User: A helical tryptophan stands out where this nanobody meets its target, corrinoid adenosyltransferase.

The target sequence is: MTVNLTRIYTKLGDGGETHLGDMSRVPKTHPRIEAYGAVDELNAQLGVTLTVAGLPEAYAAWLRRVQNDLFDVGADLAVPHGGDRDRLRVHAGYTTWLEQACDEVNAGLAPLKSFVLPGGTPAAAHLHVARTVCRRAERRALGVDDGNPEVVRYLNRLSDLLFILSRGANGGDEPLWEPGASHQPPPPGAQDS

The starting binder is: DVQLQASGGGSVQAGGSLRLSCVASQNIFERSTSGWYRQVPGSQRERVALIHGSLTEYAGSVEGRFTISRDNAKNSIYLQMNNLKPEDSAVYYCRAEKRGVYWGQGTQVTVSS

In silico complex, binder last:
């Protein structure tokens, strides 16, 4: 614990290399490092979302649990799948919990009639940003050849949860896409000024 | 307007149990974020337990000892507190969040060693 006592940085990674969880050295552009970094960015975005006024308290509690689980996801990504049986691995139960949370919130929402425009309340907007970052993290995890498939399933379901929470944060009154609306005549009598 | 009334506090010996109740004047707990908070004098109010639908969350200091539940027919939430410790002594408040935030008046819990 003394490596950082007098310095807040190290030069070990300045040459474009870093370590995997099995202590091998790889380029920072290695697919595992890219996936781990995207999950780290996602987790940071959840941290931003947690600072937003108006975020429902249950959502905040659930997102804090997700933040902790994303450390488990990152640890799993750092080590090739199928090697060390004693290492922490993401399992189906992680995804099952996400599905339960989705069902709980979705039960109170009306069916959508169109695609959702990302936005609304500040909490909903940040949840949408987190959703898109999560989808990119999923794509990066798919690029890991010997990865744990439960990681990809988790990230896929997490993006669904973030979408559903954004709907809940809008009270089910979210902006919807109107295809081609900018090229249609304005409704009769519709004046804003 | 929604009113929440908390009850069930009292004095118990360490290791004892209490059950807190919070009754709402109208149906507020279904499909809402509801919970119990506690506060000792001079400290910030801290979250103890939350319930939303069937999902529950607990503060680490009470996990395994406290159980939150909801009875929609009675417009009530409950906090079962088992194996109480002196550090659980506080004023306990119920809270519901659905379009607005509503707080109950506190009920005192005192755990003697």
């Amino acid at each position: 614990m003394t490596v950082n006592l007098t310095r807040i940085y190290t030069k070990l990674g300045d040459g474009g290399e870093t370590h995997l969880g099995d202590m091998s050295r790889v380029p920072k552009t290695h697919p595992r490092i890219e996936a781990y970094g995207a999950v780290d960015e996602l987790n940071a975005q959840l941290g931003v979302t947690l600072t937003v006024a108006g975020l429902p308290e249950a959502y905040a509690a659930w997102l804090r649990r997700v933040q902790n689980d994303l450390f488990d996801v990152g640890a799993d990504l750092a080590v090739p799948h199928g090697g060390d049986r004693d290492r922490l691995r993401v399992h189906a139960g992680y995804t099952t919990w996400l599905e339960q949370a989705c069902d709980e919130v979705n039960a109170g929402l009306a069916p959508l009639k169109s695609f959702v425009l990302p936005g609304g309340t500040p909490a909903a907007a940040h949840l949408h940003v987190a959703r898109t970052v999560c989808r990119r993290a999923e794509r990066r995890a798919l690029g890991v050849d010997d990865g744990n498939p439960e990681v990809v399933r988790y990230l896929n379901r997490l993006s669904d949860l973030l979408f559903i929470l954004s709907r809940g944060a809008n009270g089910g009154d979210e902006p919807l896409w109107e295809p081609g609306a900018s090229h249609q005549p304005p409704p009769p009598g519709a004046q804003d000024s | 307007d929604v009113q929440l009334q908390a009850s069930g506090g009292g004095s118990v010996q360490a290791g004892g149990s209490l059950r807190l109740s919070c009754v709402a004047s109208q149906n507020i707990f279904e499909r809402s974020t509801s919970g119990w908070y506690r506060q000792v004098p001079g400290s910030q109010r801290e979250r103890v337990a939350l319930i939303h639908g069937s999902l529950t969350e607990y503060a680490g200091s009470v996990e395994g000892r406290f159980t939150i539940s909801r009875d929609n027919a009675k417009n009530s939430i409950y906090l079962q507190m088992n194996n109480l410790k002196p550090e659980d002594s506080a004023v306990y408040y119920c809270r519901a969040e659905k379009r607005g935030v509503y707080w109950g008046q506190g009920t005192q819990v005192t755990v003697s060693s």

How should I read what follows?

Expert: Every structure and every effect on binding here is computed, not measured. Numbering is sequential along each chain, not by an antibody scheme. All changes are in the binder, and each mutant is compared with the incumbent, the best design so far.

User: Binder T33 rests on target E57 and A58, G53 grazes target E104, and L55 sits against target W62, Q100, A101 and E104. With T33L, G53N and L55Y, which way would binding move?

Expert: Downward, most likely, with no reliable pose. All three add bulk, so crowding is plausible, but none can be blamed individually.

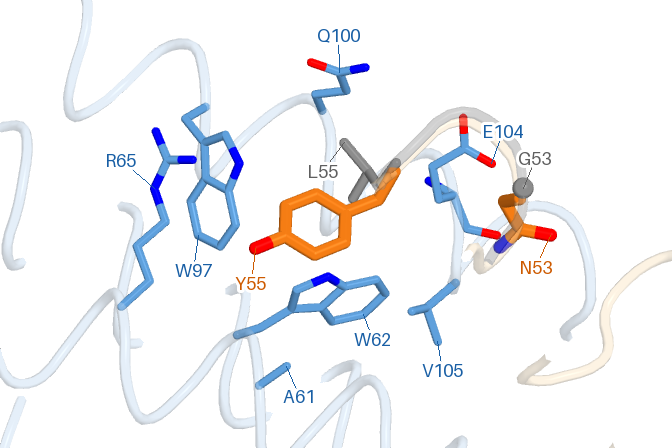
L55Y and G53N overlaid on the incumbent's pose near target W62, Q100 and E104, with old side chains gray, new ones orange and target residues blue. The close-ups each come from a single predicted structure, whose polar contacts are dashed; the discussion ignores those that don't recur across predictions.

User: Binder L50 leans on target E57. Is L50V expected to enhance or reduce affinity?

Expert: To reduce it. The placement becomes uncertain, perhaps because valine lacks leucine's reach.

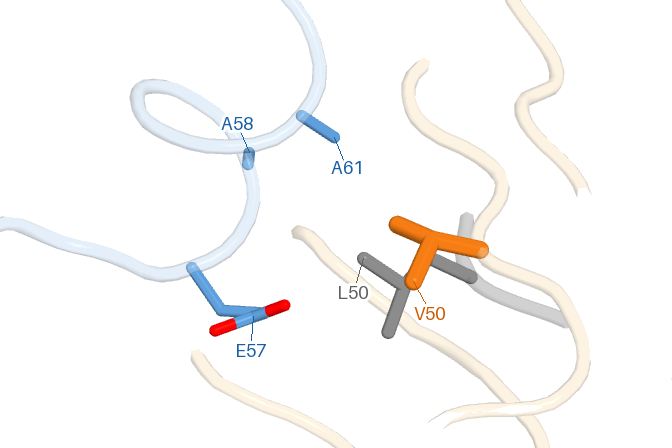
L50V beside target E57, A58 and A61.

User: Binder S54 hydrogen-bonds to target E104 through backbone and side chain. Would S54N, with L50Q and G53A, make binding worse or better?

Expert: Worse, by prediction, with no dependable pose. Polar glutamine may pack poorly at 50, though any of the three could be responsible.

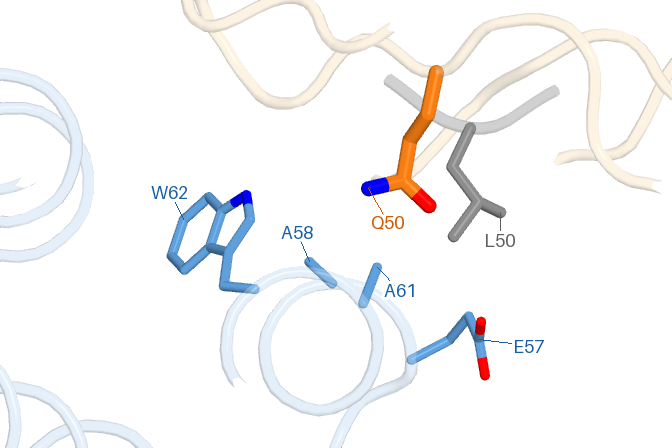
L50Q near target E57, A58 and W62.

User: Binder R95 only brushes target E57. Can R95T, with T33M and G53H, be regarded as beneficial?

Expert: No, it is predicted to be detrimental, and the pose is unresolved. Positions 33 and 53 again grow together, so crowding remains a guess.

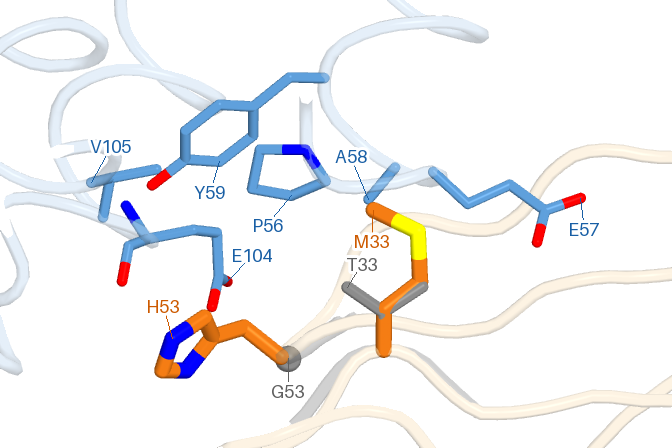
T33M and G53H overlaid on the incumbent's pose near target E57, A58 and E104.

User: Tell me whether S54D alone, replacing the serine bonded to target E104, leaves binding better or worse.

Expert: Worse in the model, with no trustworthy pose. Aspartate puts a negative charge beside that glutamate, which probably repels it.

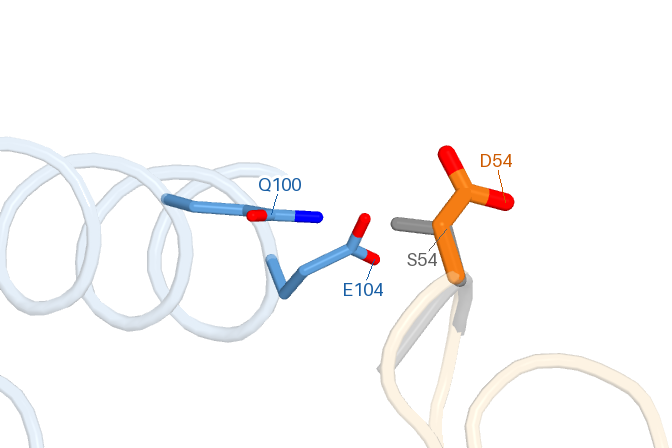
S54D overlaid on the incumbent's pose near target Q100 and E104.

User: If L50M replaces the leucine against target E57, where does binding go?

Expert: Probably down, and the pose is uncertain. Methionine is also hydrophobic, so leucine's particular shape seems to matter.

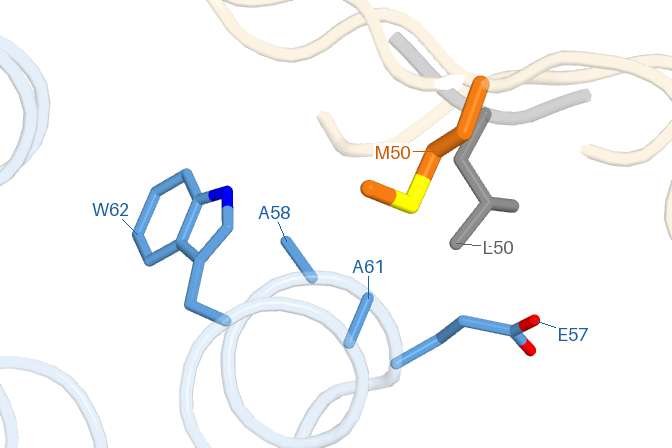
L50M near target E57, A58 and W62.

User: Binder E97 lies against target P56. Should E97K, together with S54R beside target E104, raise or lower affinity?

Expert: It is expected to lower it. Both add positive charge, but without a credible pose their effects cannot be separated.

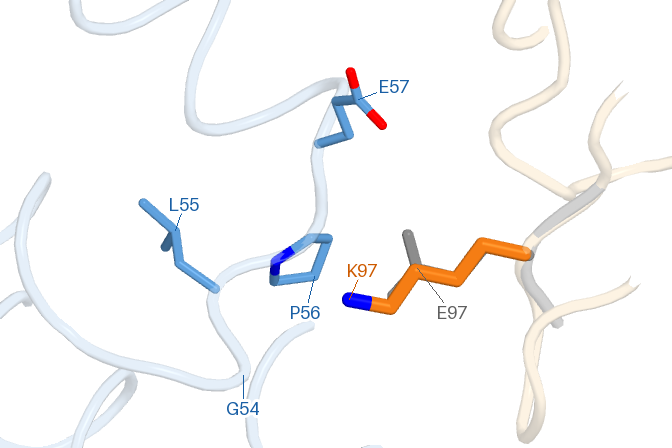
E97K overlaid on the incumbent's pose near target P56 and E57.

User: Would L50V with R95Y, both by target E57, make a worse or better binder?

Expert: Worse, as computed, with no settled placement. L50V already loses alone, and tyrosine does not rescue it.

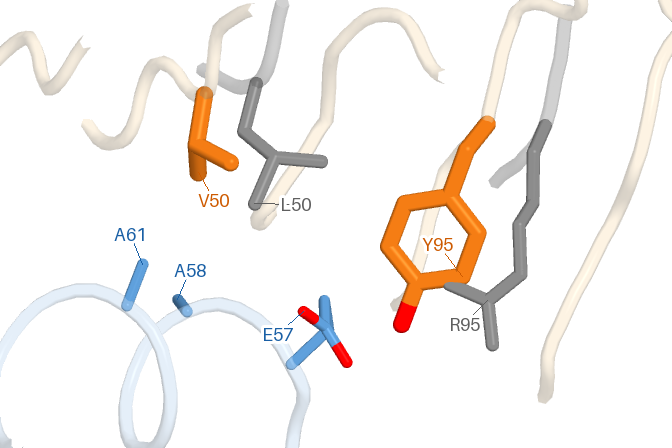
L50V and R95Y near target E57, A58 and A61.

User: The binder's own E57 touches target W62. Is E57I beneficial?

Expert: No, it is modelled as harmful. A hydrophobic residue beside tryptophan sounds reasonable, but no firm pose emerges to explain the loss.

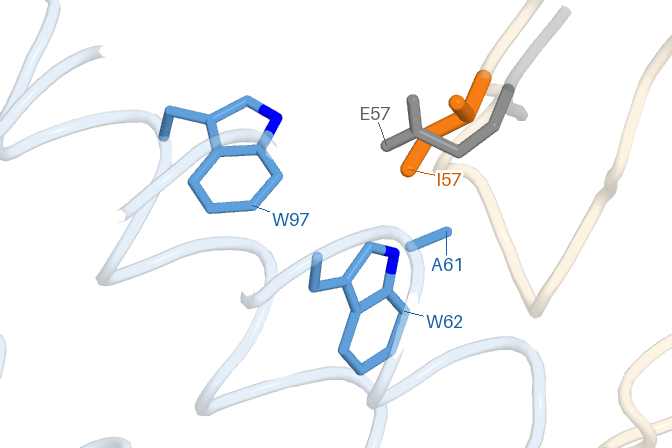
E57I near target A61, W62 and W97.

User: Binder H52 sits on target A58 and W62. Does H52Q leave binding better or worse?

Expert: Worse, the prediction says, and the pose is doubtful. Flexible, polar glutamine may miss the packing that a flat ring provides.

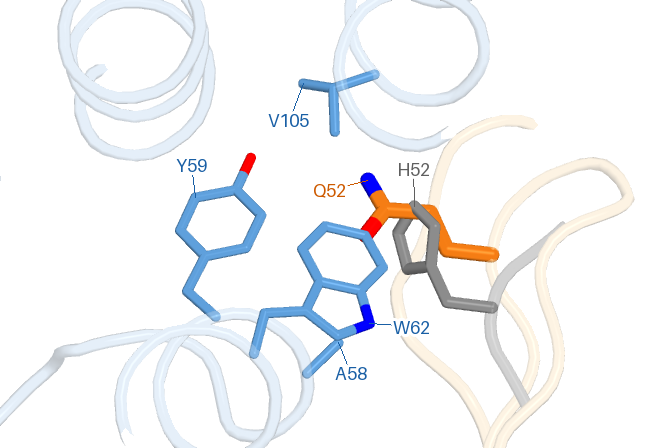
H52Q near target A58, W62 and V105.

User: If that same histidine changes by H52F, which direction does binding take?

Expert: Sharply upward, most likely, and this mutant becomes the incumbent. F52 keeps target A58 and W62 and also reaches E104 and V105. A larger, nonpolar ring probably fills this mostly hydrophobic patch better.

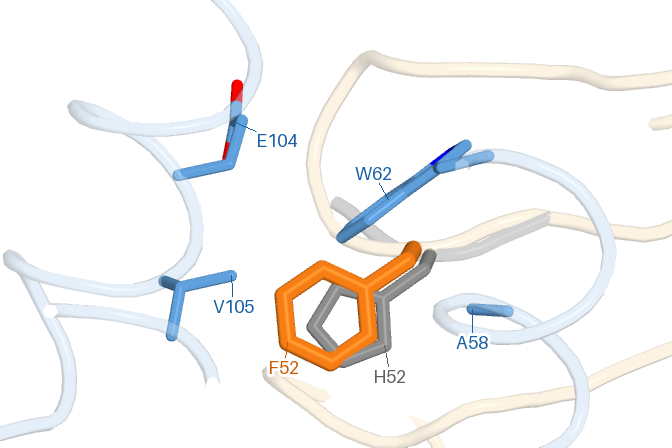
H52F among target A58, W62, E104 and V105.

User: F52Y alters that ring, S54D the partner of target E104, and L55F the leucine against target W62. Is the trio expected to enhance or reduce affinity?

Expert: To reduce it greatly, leaving no convincing pose. S54D already loses alone, so neither aromatic change can be judged separately.

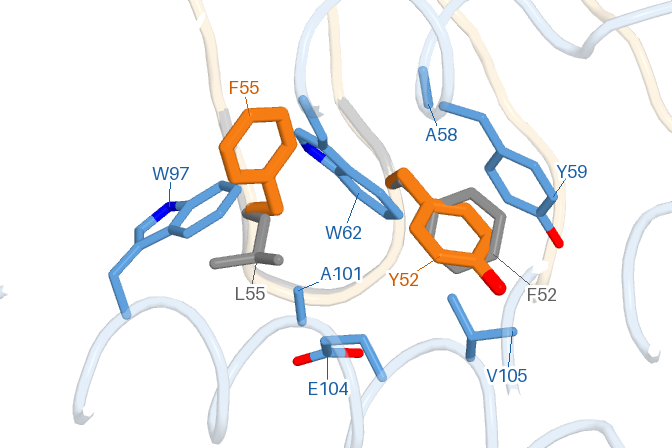
F52Y and L55F overlaid on the incumbent's pose near target W62, A101 and V105.

User: Binder E57 now touches target A61 and W62, T33 rests on target E57 and A58, and S54 bonds to target E104. Would T33S, S54R and E57V make binding worse or better?

Expert: Better, by prediction, and all three carry forward. S33 hydrogen-bonds to the backbone of target A58, and V57 rests on target A61. R54 keeps the backbone bond to target E104, lies against it and adds a salt bridge. That charge pairing may help, but no mutant isolates it, and S54R loses in the earlier pairing with E97K.

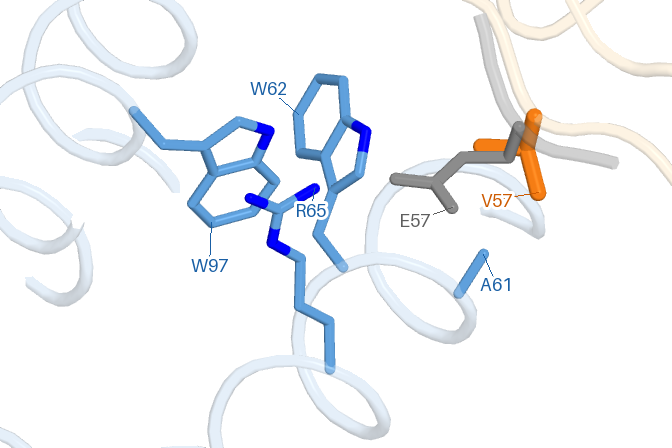
E57V near target A61, W62 and R65.

User: Binder L50 still leans on target E57. Is L50V beneficial in this background?

Expert: No, it is predicted to be severely detrimental. V50 touches target A58 instead. Binder S33 gains packing on target A58 and R47 on target A61, while binder L55 loses target Q100. The shorter side chain seems to shift how the binder sits.

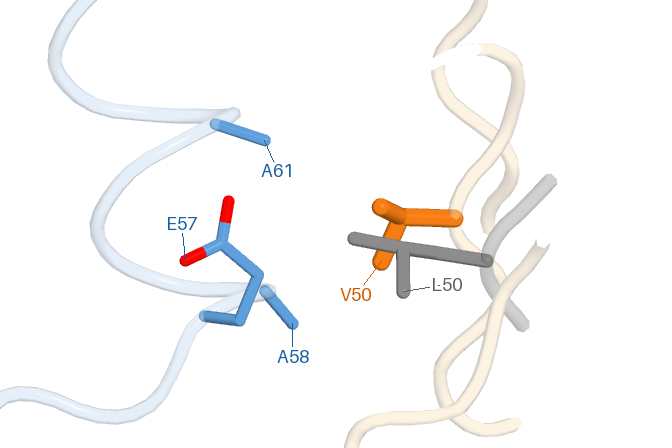
L50V near target E57, A58 and A61.

User: Binder R31 lies on target A107, S33 bonds to target A58, and V57 touches target A61. Do R31V, S33L and V57A leave binding better or worse?

Expert: Far worse in the model, with no reliable pose. A large residue at 33 again accompanies a loss, though never as the only change.

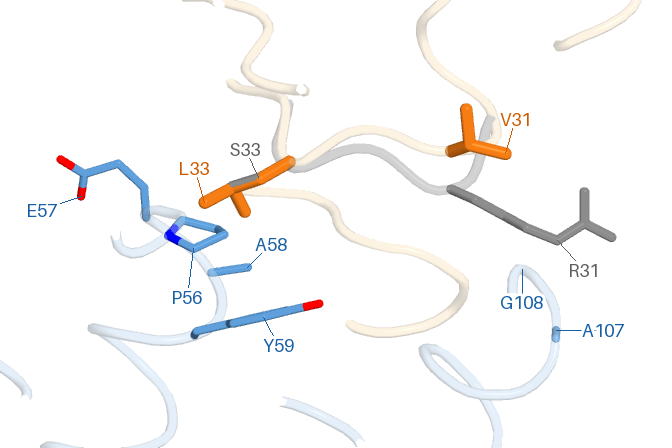
S33L and R31V overlaid on the incumbent's pose near target A58, A107 and G108.

User: With V57F alone, replacing the valine on target A61, where would binding move?

Expert: Steeply downward, most likely. F57 still touches target A61, and binder S33 gains packing on target A58. These contacts do not explain the drop, though the ring may be too bulky.

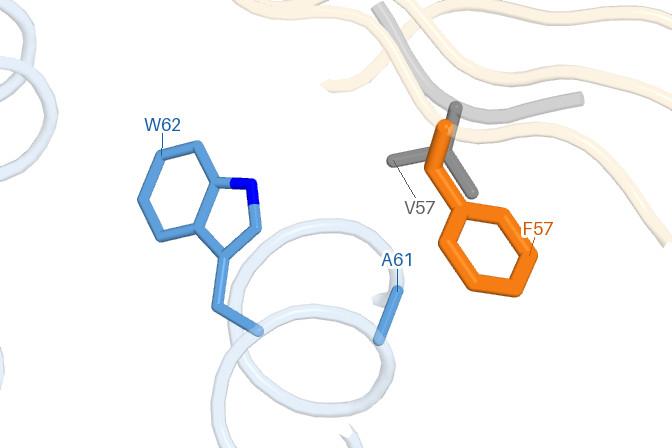
V57F beside target A61 and W62.

User: R31H changes the arginine on target A107, and S33G the serine bonded to target A58. Is the pair expected to enhance or reduce affinity?

Expert: To enhance it, and both changes are kept. H31 lies on target A107 and G108, while G33 gives up the hydrogen bond and only skims target A58. The ring may suit those small residues, or glycine may make room; the credit cannot be divided.

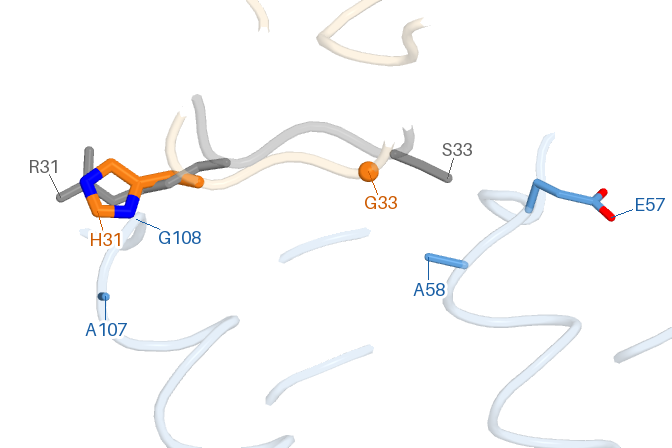
R31H and S33G near target A58, A107 and G108.

User: Which design comes out best overall?

Expert: That mutant, which carries R31H, T33G, H52F, S54R and E57V relative to the start. It is predicted to bind far better, with a confidently modelled interface.

Its sequence is: DVQLQASGGGSVQAGGSLRLSCVASQNIFEHSGSGWYRQVPGSQRERVALIFGRLTVYAGSVEGRFTISRDNAKNSIYLQMNNLKPEDSAVYYCRAEKRGVYWGQGTQVTVSS

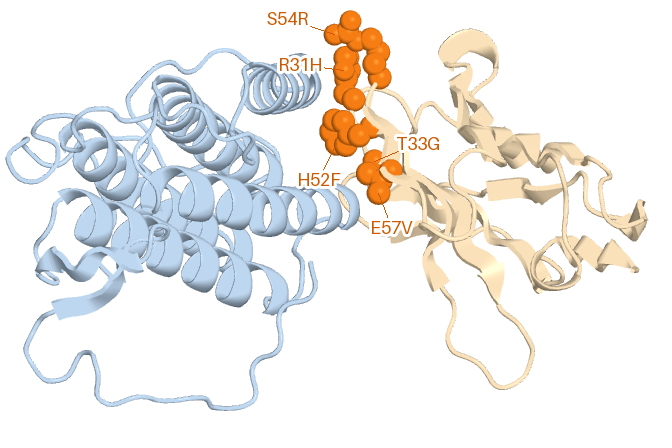
The final complex, with the target pale blue, the binder pale orange and side chains that differ from the start as orange spheres.

User: What does this target want from a binder?

Expert: The predictions favor nonpolar CDR2 side chains around target W62. Phenylalanine at 52, reaching target V105, is the clearest gain, with leucine retained beside it at 55. Position 50 prefers leucine against target E57 over valine or methionine. Target E104 takes a backbone hydrogen bond from position 54, where serine or arginine fits and aspartate is disfavored.

At the edges, the best design has valine at 57 on target A61, histidine at 31 on target A107 and G108, and glycine at 33, each supported only in combination. Binder R47 forms a salt bridge with target E57, despite lying near the like-charged target R64. Binder E97 rests on target P56 and hydrogen-bonds to the backbone of target E57.

The predictions argue against glutamine at 52, isoleucine or phenylalanine at 57 and, more tentatively, bulk at 33 or anything larger than glycine at 53.